Scientist: The target is the molybdopterin synthase sulfur carrier subunit from Alphaproteobacteria: MKIFYFSWVREKVGISNEDFSLPQHVTNIEQLAKFLQSKGGGYSDAFADLSVIKAAVNREHVKLDCAISENDEVAFFPPVTGG

The starting binder is a nanobody, numbered sequentially along its chain: QVQLVETGGGLVQTGGSLRLSCKASGRSFLIIIMGWFRQAPGKERDFVAKIRWFDGSTTYADSVKGRFTISRDNASNMVYLLMNNLKPEDTAVYYCAAWVLDFDRPDVDGLQTYWGQGTQVTVSS

Here is the predicted structure of the unmutated complex.
Amino acid sequence: MKIFYFSWVREKVGISNEDFSLPQHVTNIEQLAKFLQSKGGGYSDAFADLSVIKAAVNREHVKLDCAISENDEVAFFPPVTGG
Amino acid sequence: QVQLVETGGGLVQTGGSLRLSCKASGRSFLIIIMGWFRQAPGKERDFVAKIRWFDGSTTYADSVKGRFTISRDNASNMVYLLMNNLKPEDTAVYYCAAWVLDFDRPDVDGLQTYWGQGTQVTVSS
Repeated sequence: MKIFYFSWVREKVGISNEDFSLPQHVTNIEQLAKFLQSKGGGYSDAFADLSVIKAAVNREHVKLDCAISENDEVAFFPPVTGG
Repeated sequence: QVQLVETGGGLVQTGGSLRLSCKASGRSFLIIIMGWFRQAPGKERDFVAKIRWFDGSTTYADSVKGRFTISRDNASNMVYLLMNNLKPEDTAVYYCAAWVLDFDRPDVDGLQTYWGQGTQVTVSS
């Protein structure tokens, strides 16, 4: 699995992307975000409040309950206000 | 990298209609929001309308509510602005804007904002 981090999510995590081995018990975006949060440090800071985190799977914006698999590409980014 | 190209500008009489189009093209990007801005001579660039790509929700400037309609075609990466009941005050260069995730430049700070070159709209009395 490839994970991308954008904007302040990237700044807090400290990297823009990583190759990630998906644990079998992690089956959706919310569970992935909680797993990443549990790694501590910048991950804990980045994923402290999931209500301000948006996600994409395979270049499509999704809800946190979206199912994921090992071959997916995931992105995490903040809410955007145009204008 | 993303390029935005506007079309559909021109000269129209007061009360007339125009439809602007904007195509987003490039590789390795995800559109989050697209929108329209306008700049009249000697003025700052003003917000006109935006649409959220995921759910199609729209926001309009008060000066255009009820006259302008923003829409999108996700499959073609197109955004449209239908402008009805045009007034001389609508005369401006209209710019397409997009807020995107750029997967070719993941190290760049923040979400990437792209602008088109603009298309002239002139409303005659």

How does it sit?

Colleague: Its CDR3 lies across the target's Phe4, Phe6 and Phe77, while CDR1, CDR2 and CDR3 converge on target Val80, near the C-terminus. All structures and binding outcomes here are computed, not measured.

Scientist: The first round combines L30R in CDR1 and K50L in CDR2. Leu30 rests against target Arg59; Lys50 grazes target Thr81 and Gly82. Would you expect these substitutions to help?

Colleague: No, they should greatly hinder engagement. No reliable pose emerges, perhaps because Arg30 brings positive charge beside Arg59.

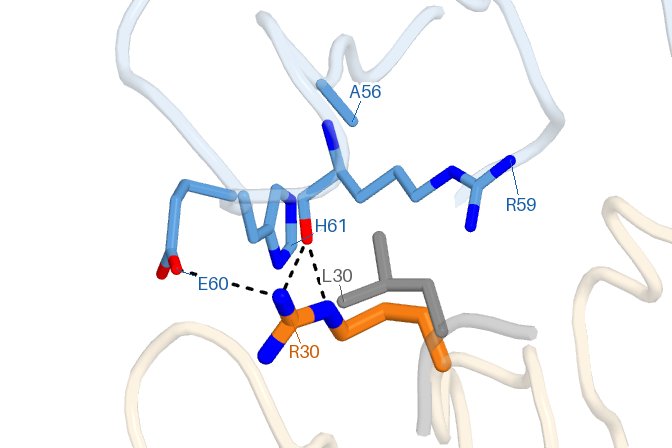
L30R near target Arg59 and His61, with the old side chain gray, the new orange and target residues blue. The close-ups each come from a single predicted structure, whose polar contacts are dashed; the discussion ignores those that don't recur across predictions.

Scientist: In CDR3, Phe103 sits against target Phe4, Phe6, Arg59 and Ala75, and Val108 brushes target Arg10. How does F103M with V108Q fare against the parent sequence, our best so far?

Colleague: Far worse, with no dependable placement predicted. Flexible methionine may replace a flat ring poorly.

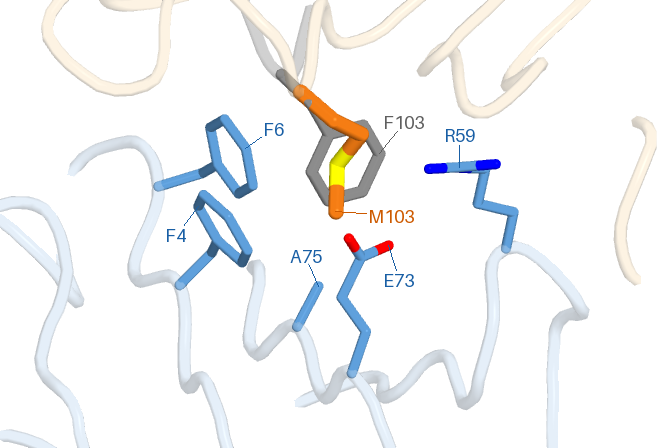
F103M beside target Phe4, Phe6 and Arg59.

Scientist: Asp107 in CDR3 hydrogen-bonds to target Ser16 and, through its backbone, Arg10. Does D107N with F103H, at that same ring, improve affinity?

Colleague: No, predicted affinity drops sharply and the pose becomes uncertain. Histidine's smaller, polar ring may suit the hydrophobic patch badly, though the lost charge could also matter.

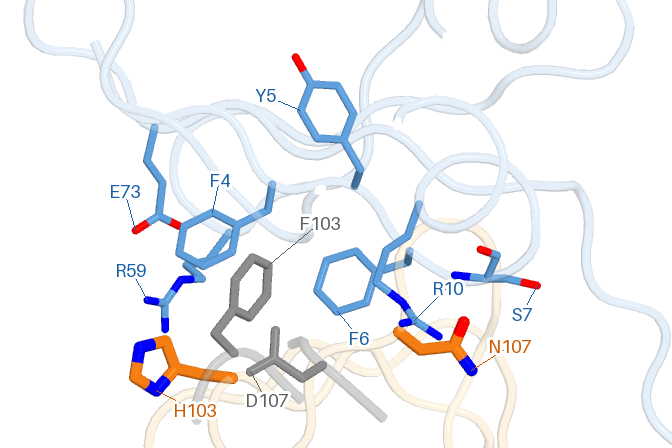
F103H and D107N overlaid on the earlier pose, near target Phe4, Phe6 and Arg10.

Scientist: Ser28 in CDR1 skims target Arg59, and Asp102 in CDR3 skims target Phe6. With S28P and D102N, is binding stronger or weaker?

Colleague: Weaker, as modelled. Pro28 packs against Arg59 and Asn102 stays peripheral, but binder Arg52 loses its hydrogen bond to the target's Val80 backbone, possibly the larger effect.

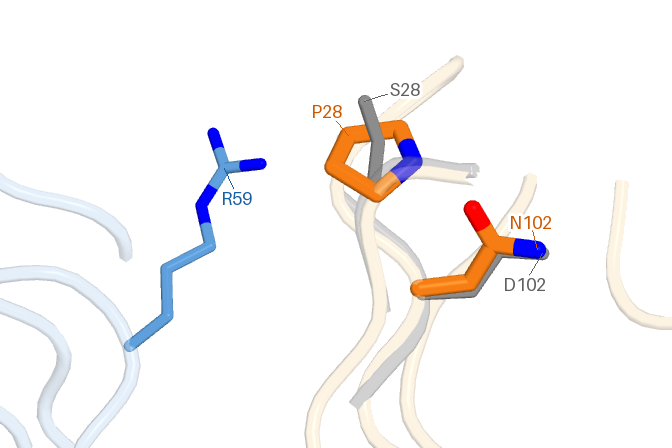
S28P and D102N, with target Arg59.

Scientist: Ser57 in CDR2 has no consistent contact, and Asp109 in CDR3 just reaches target Arg10. What would you anticipate from S57V with D109L?

Colleague: A predicted decline. Val57 remains unengaged and Leu109 meets target Arg10 and Glu11, but the Arg52 bond disappears again. Hydrophobic contact with charged neighbors may be poor compensation.

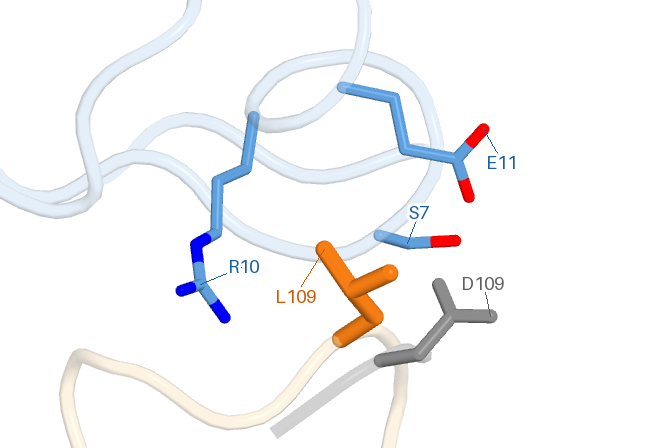
D109L near target Ser7, Arg10 and Glu11.

Scientist: Is D102E with F103R bad news? They replace the light touch on target Phe6 and the ring beside it.

Colleague: Yes, modelled binding suffers badly, without a settled pose. Arginine probably fits poorly between target phenylalanines and Arg59.

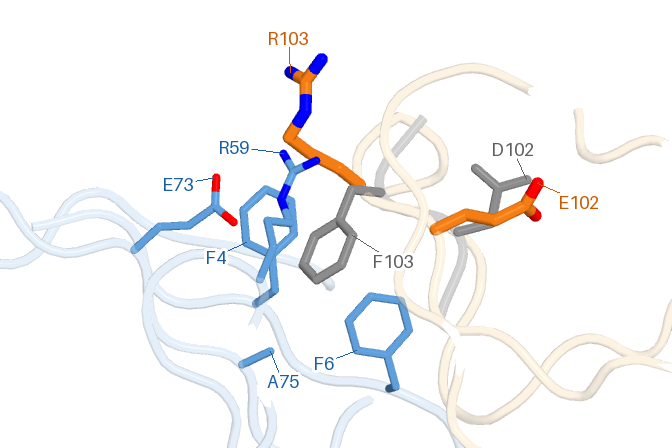
F103R and D102E overlaid on the earlier pose, near target Phe4, Phe6 and Arg59.

Scientist: Should F103L with D107S help, changing the ring on target Phe4 and Phe6 and the partner of target Ser16?

Colleague: No, it should seriously hinder engagement; the placement is unreliable. Leucine lacks a flat face, and serine may fall short of Ser16.

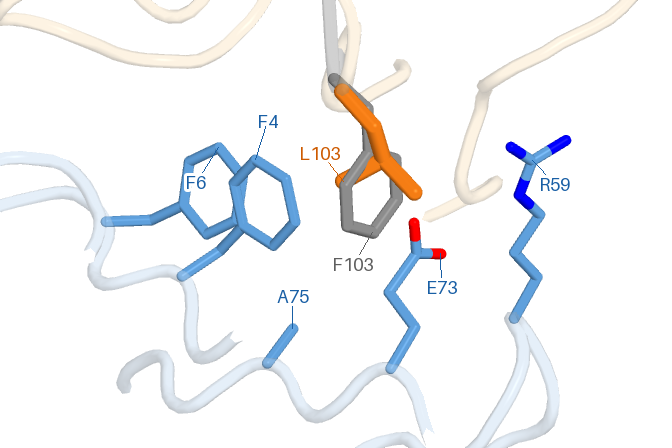
F103L beside target Phe4, Phe6 and Ala75.

Scientist: How does R52F with D109Y compare? Arg52 in CDR2 bonds to the target's Val80 backbone, while Asp109 grazes target Arg10.

Colleague: It is predicted to fare worse. Phe52 leans on target Thr81. Tyr109 contacts target Ser7 and hydrogen-bonds to Glu11 and the Trp8 backbone. Those gains apparently cannot offset losing arginine's bond, which phenylalanine's side chain cannot make.

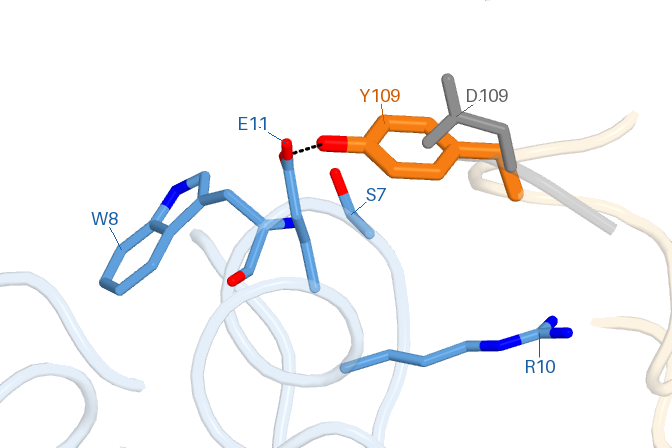
D109Y among target Ser7, Trp8, Arg10 and Glu11.

Scientist: Does K50S with F103L improve affinity? Lys50 lightly touches target Thr81 and Gly82, and Phe103 covers the aromatic patch.

Colleague: No, computed affinity falls steeply, with no trustworthy pose. Two different pairings now cast suspicion on Leu103, though neither isolates it.

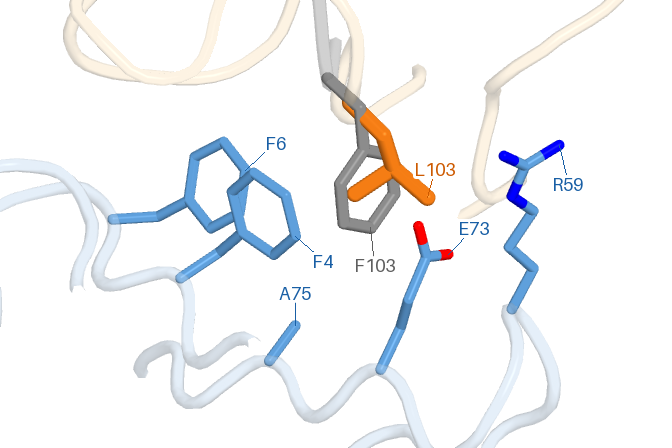
F103L near target Phe4, Phe6 and Arg59.

Scientist: In CDR1, Leu30 meets target Arg59 and Ile33 meets target Val80. L30F with I33A: stronger or weaker?

Colleague: Much weaker in the prediction, and the pose is unresolved. Alanine may leave a gap beside Val80, or phenylalanine may crowd Arg59.

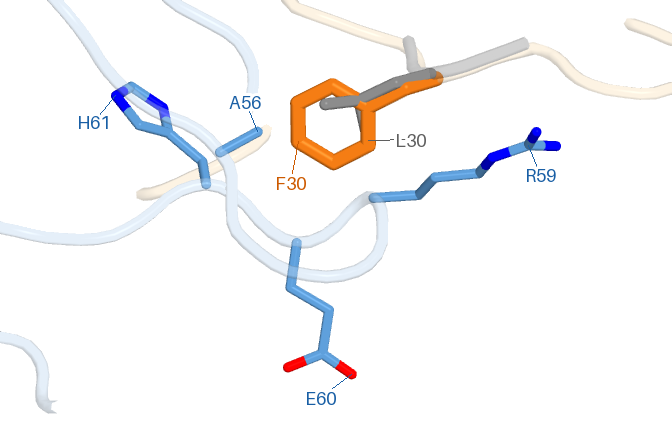
L30F near target Ala56, Arg59 and His61.

Scientist: What do you anticipate from S28W with D107H? Ser28 skims target Arg59; Asp107 bonds to target Arg10 and Ser16.

Colleague: A large predicted decline, with no clear docking position. Either bulky ring might be difficult to accommodate.

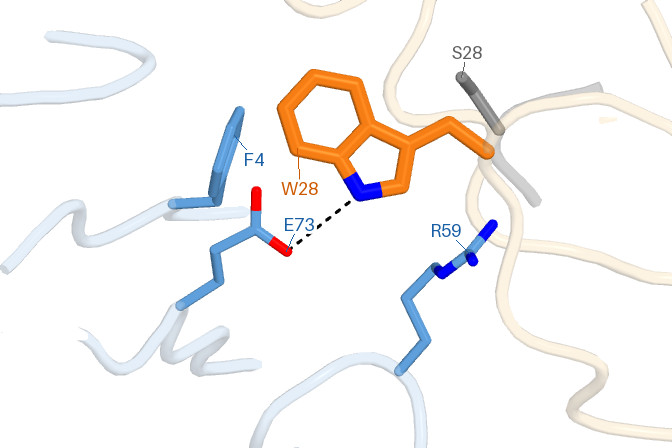
S28W near target Phe4, Arg59 and Glu73.

Scientist: Is S28Q with P106V bad news? Ser28 has that faint Arg59 contact, and Pro106 in CDR3 rests on target Phe4 and Ser16.

Colleague: No, good news: predicted binding rises greatly, and this becomes the parent sequence. Gln28 packs against and hydrogen-bonds to Arg59. Val106 keeps Phe4 and bonds to Ser16 through its backbone. Binder Ile33, Asp109 and Leu111 gain contacts with target Thr81, Ser7 and Phe6, respectively. Glutamine's reach and release from proline's constraint could both contribute.

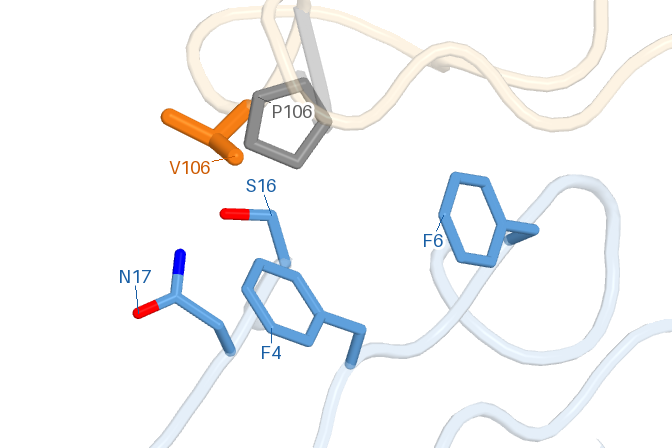
P106V beside target Phe4, Phe6 and Ser16.

Scientist: In CDR3, Leu101 touches target Phe6 and Phe77, and Leu111 now touches target Phe6, Ser7, Pro78 and Val80. Would L101T with L111G help?

Colleague: No, it should hinder engagement severely, leaving no credible pose. Shrinking both leucines probably strips away hydrophobic packing.

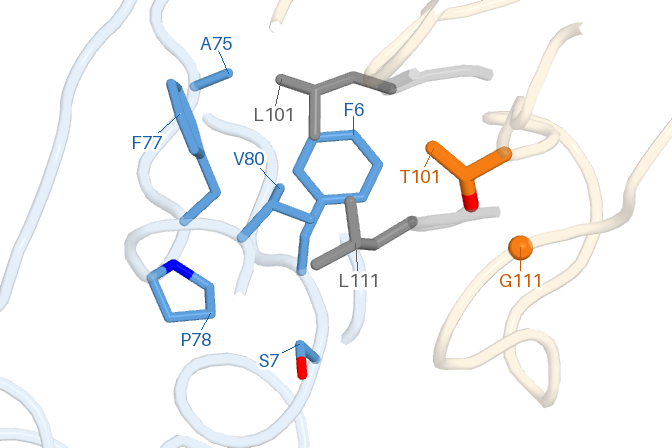
L111G and L101T near target Phe6, Phe77 and Val80.

Scientist: How does F103Y with L111F fare, altering the ring on target Phe4 and Phe6 and that leucine beside Val80?

Colleague: Far worse, computationally. Tyr103 keeps the old contacts and adds target Glu73. Phe111 gains target Phe77 but leaves Phe6 and Ser7. Despite gains elsewhere, binder Ile33 loses target Thr81 and Gly82, and Lys50 loses a backbone bond to Thr81 present in the parent sequence. The bulkier Phe111 may displace the target's tail.

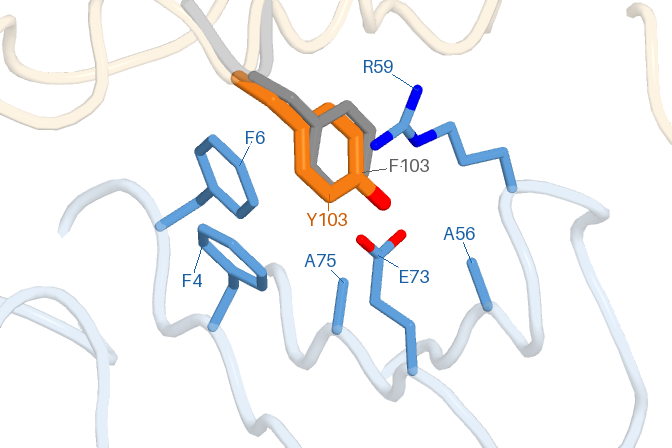
F103Y among target Phe4, Phe6, Arg59 and Glu73.

Scientist: Gly110 in CDR3 grazes target Phe6. Does G110S improve affinity alongside L111F, at the leucine spanning Phe6 to Val80?

Colleague: No, predicted affinity drops greatly. Ser110 meets target Ser7, and Phe111 retains only Pro78 and Val80. Binder Gln28 loses its Arg59 bond, Leu30 shifts from Arg59 to Phe77, and Ile33 leaves Thr81. Both Phe111 variants seem to unsettle the fit.

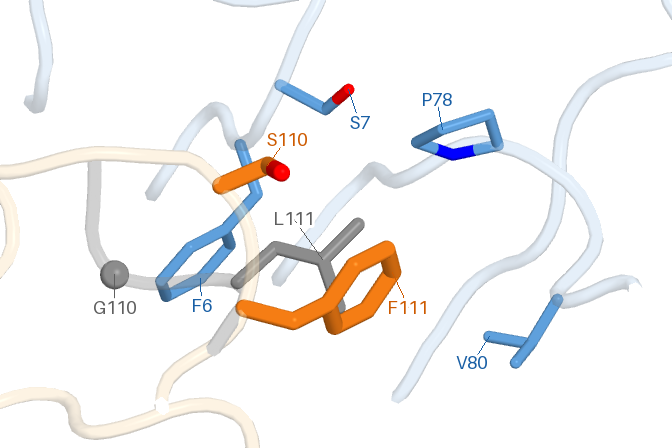
L111F and G110S near target Phe6, Ser7 and Val80.

Scientist: Take F103Y, on the aromatic patch, with V108T, where valine brushes target Arg10. Stronger or weaker?

Colleague: Stronger, by prediction, so both enter the parent sequence. Tyr103 again adds target Glu73, plausibly through its hydroxyl, and Thr108's backbone bonds to Arg10. Some contacts go, including Val106's bond to Ser16. Credit is unresolved, but this suggests Phe111 caused the earlier tyrosine variant's decline.

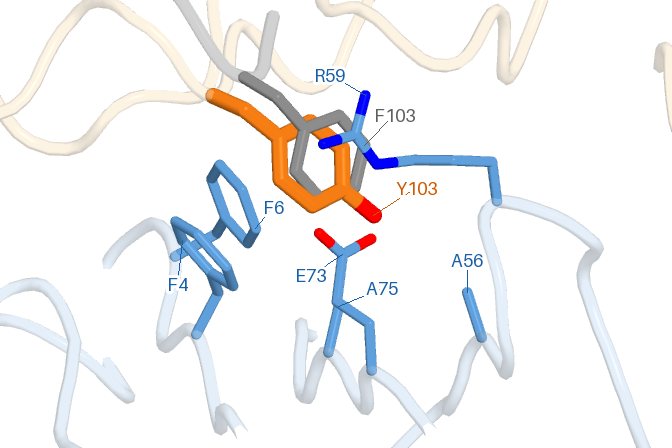
F103Y beside target Phe4, Phe6 and Glu73.

Scientist: Lys50 now bonds to the target's Thr81 backbone, and Tyr103 spans target Phe4, Phe6, Arg59, Glu73 and Ala75. What would K50L with Y103E bring?

Colleague: A steep predicted decline, with the pose in doubt. Leucine cannot make lysine's bond, and glutamate may repel Glu73.

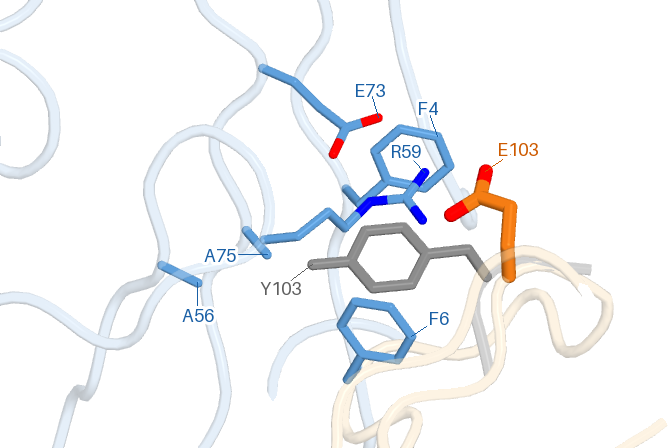
Y103E overlaid on the earlier pose, near target Phe4, Arg59 and Glu73.

Scientist: Is K50S with Y103I, at those same contacts, bad news?

Colleague: Yes, computed binding suffers heavily, and no convincing pose remains. Serine is probably too short for Thr81, and isoleucine lacks the ring.

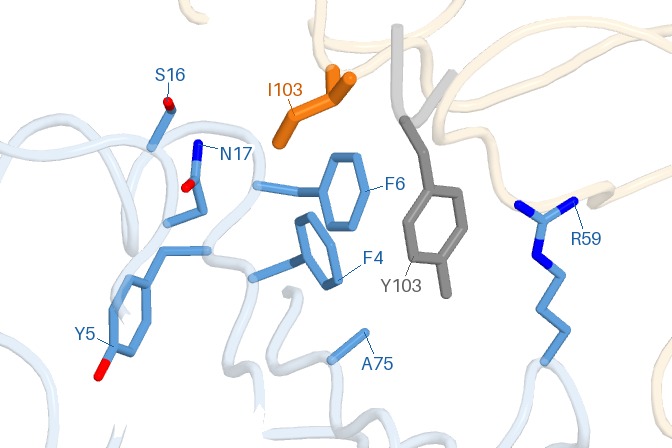
Y103I near target Phe4, Phe6 and Arg59.

Scientist: Which design is best overall?

Colleague: The one carrying S28Q, F103Y, P106V and V108T, predicted to bind far better than the start, with a confidently modelled interface: QVQLVETGGGLVQTGGSLRLSCKASGRQFLIIIMGWFRQAPGKERDFVAKIRWFDGSTTYADSVKGRFTISRDNASNMVYLLMNNLKPEDTAVYYCAAWVLDYDRVDTDGLQTYWGQGTQVTVSS

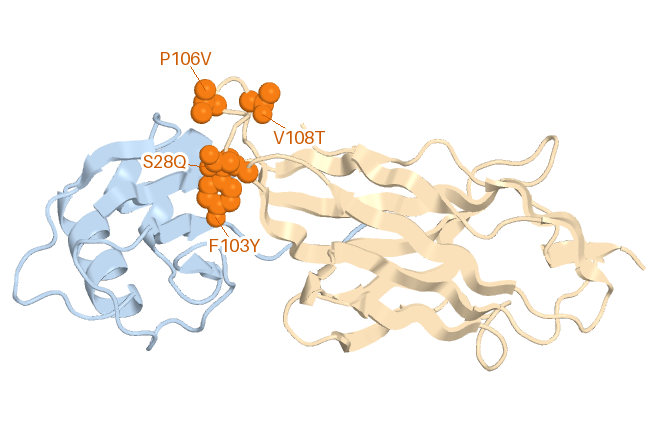
The final complex, with the target pale blue, the binder pale orange and changed side chains as orange spheres.

Scientist: What does this target want from a binder?

Colleague: The predictions favor phenylalanine or tyrosine at binder position 103, against target Phe4 and Phe6, with Leu101, Leu111 and Ile33 covering the hydrophobic stretch from Phe6 and Phe77 to Val80. They favor long hydrogen-bond donors, Lys50 and Arg52, along the target's tail, and Gln28 and Leu30 at target Arg59. Modestly sized Val106 and Thr108 suit the CDR3 edge near target Ser16 and Arg10.

They argue against other residues tried at 103, replacing Asp107, shrinking or enlarging Leu111, and gaining peripheral contacts at the cost of the Arg52 bond. Because every round pairs substitutions, each individual preference remains an inference.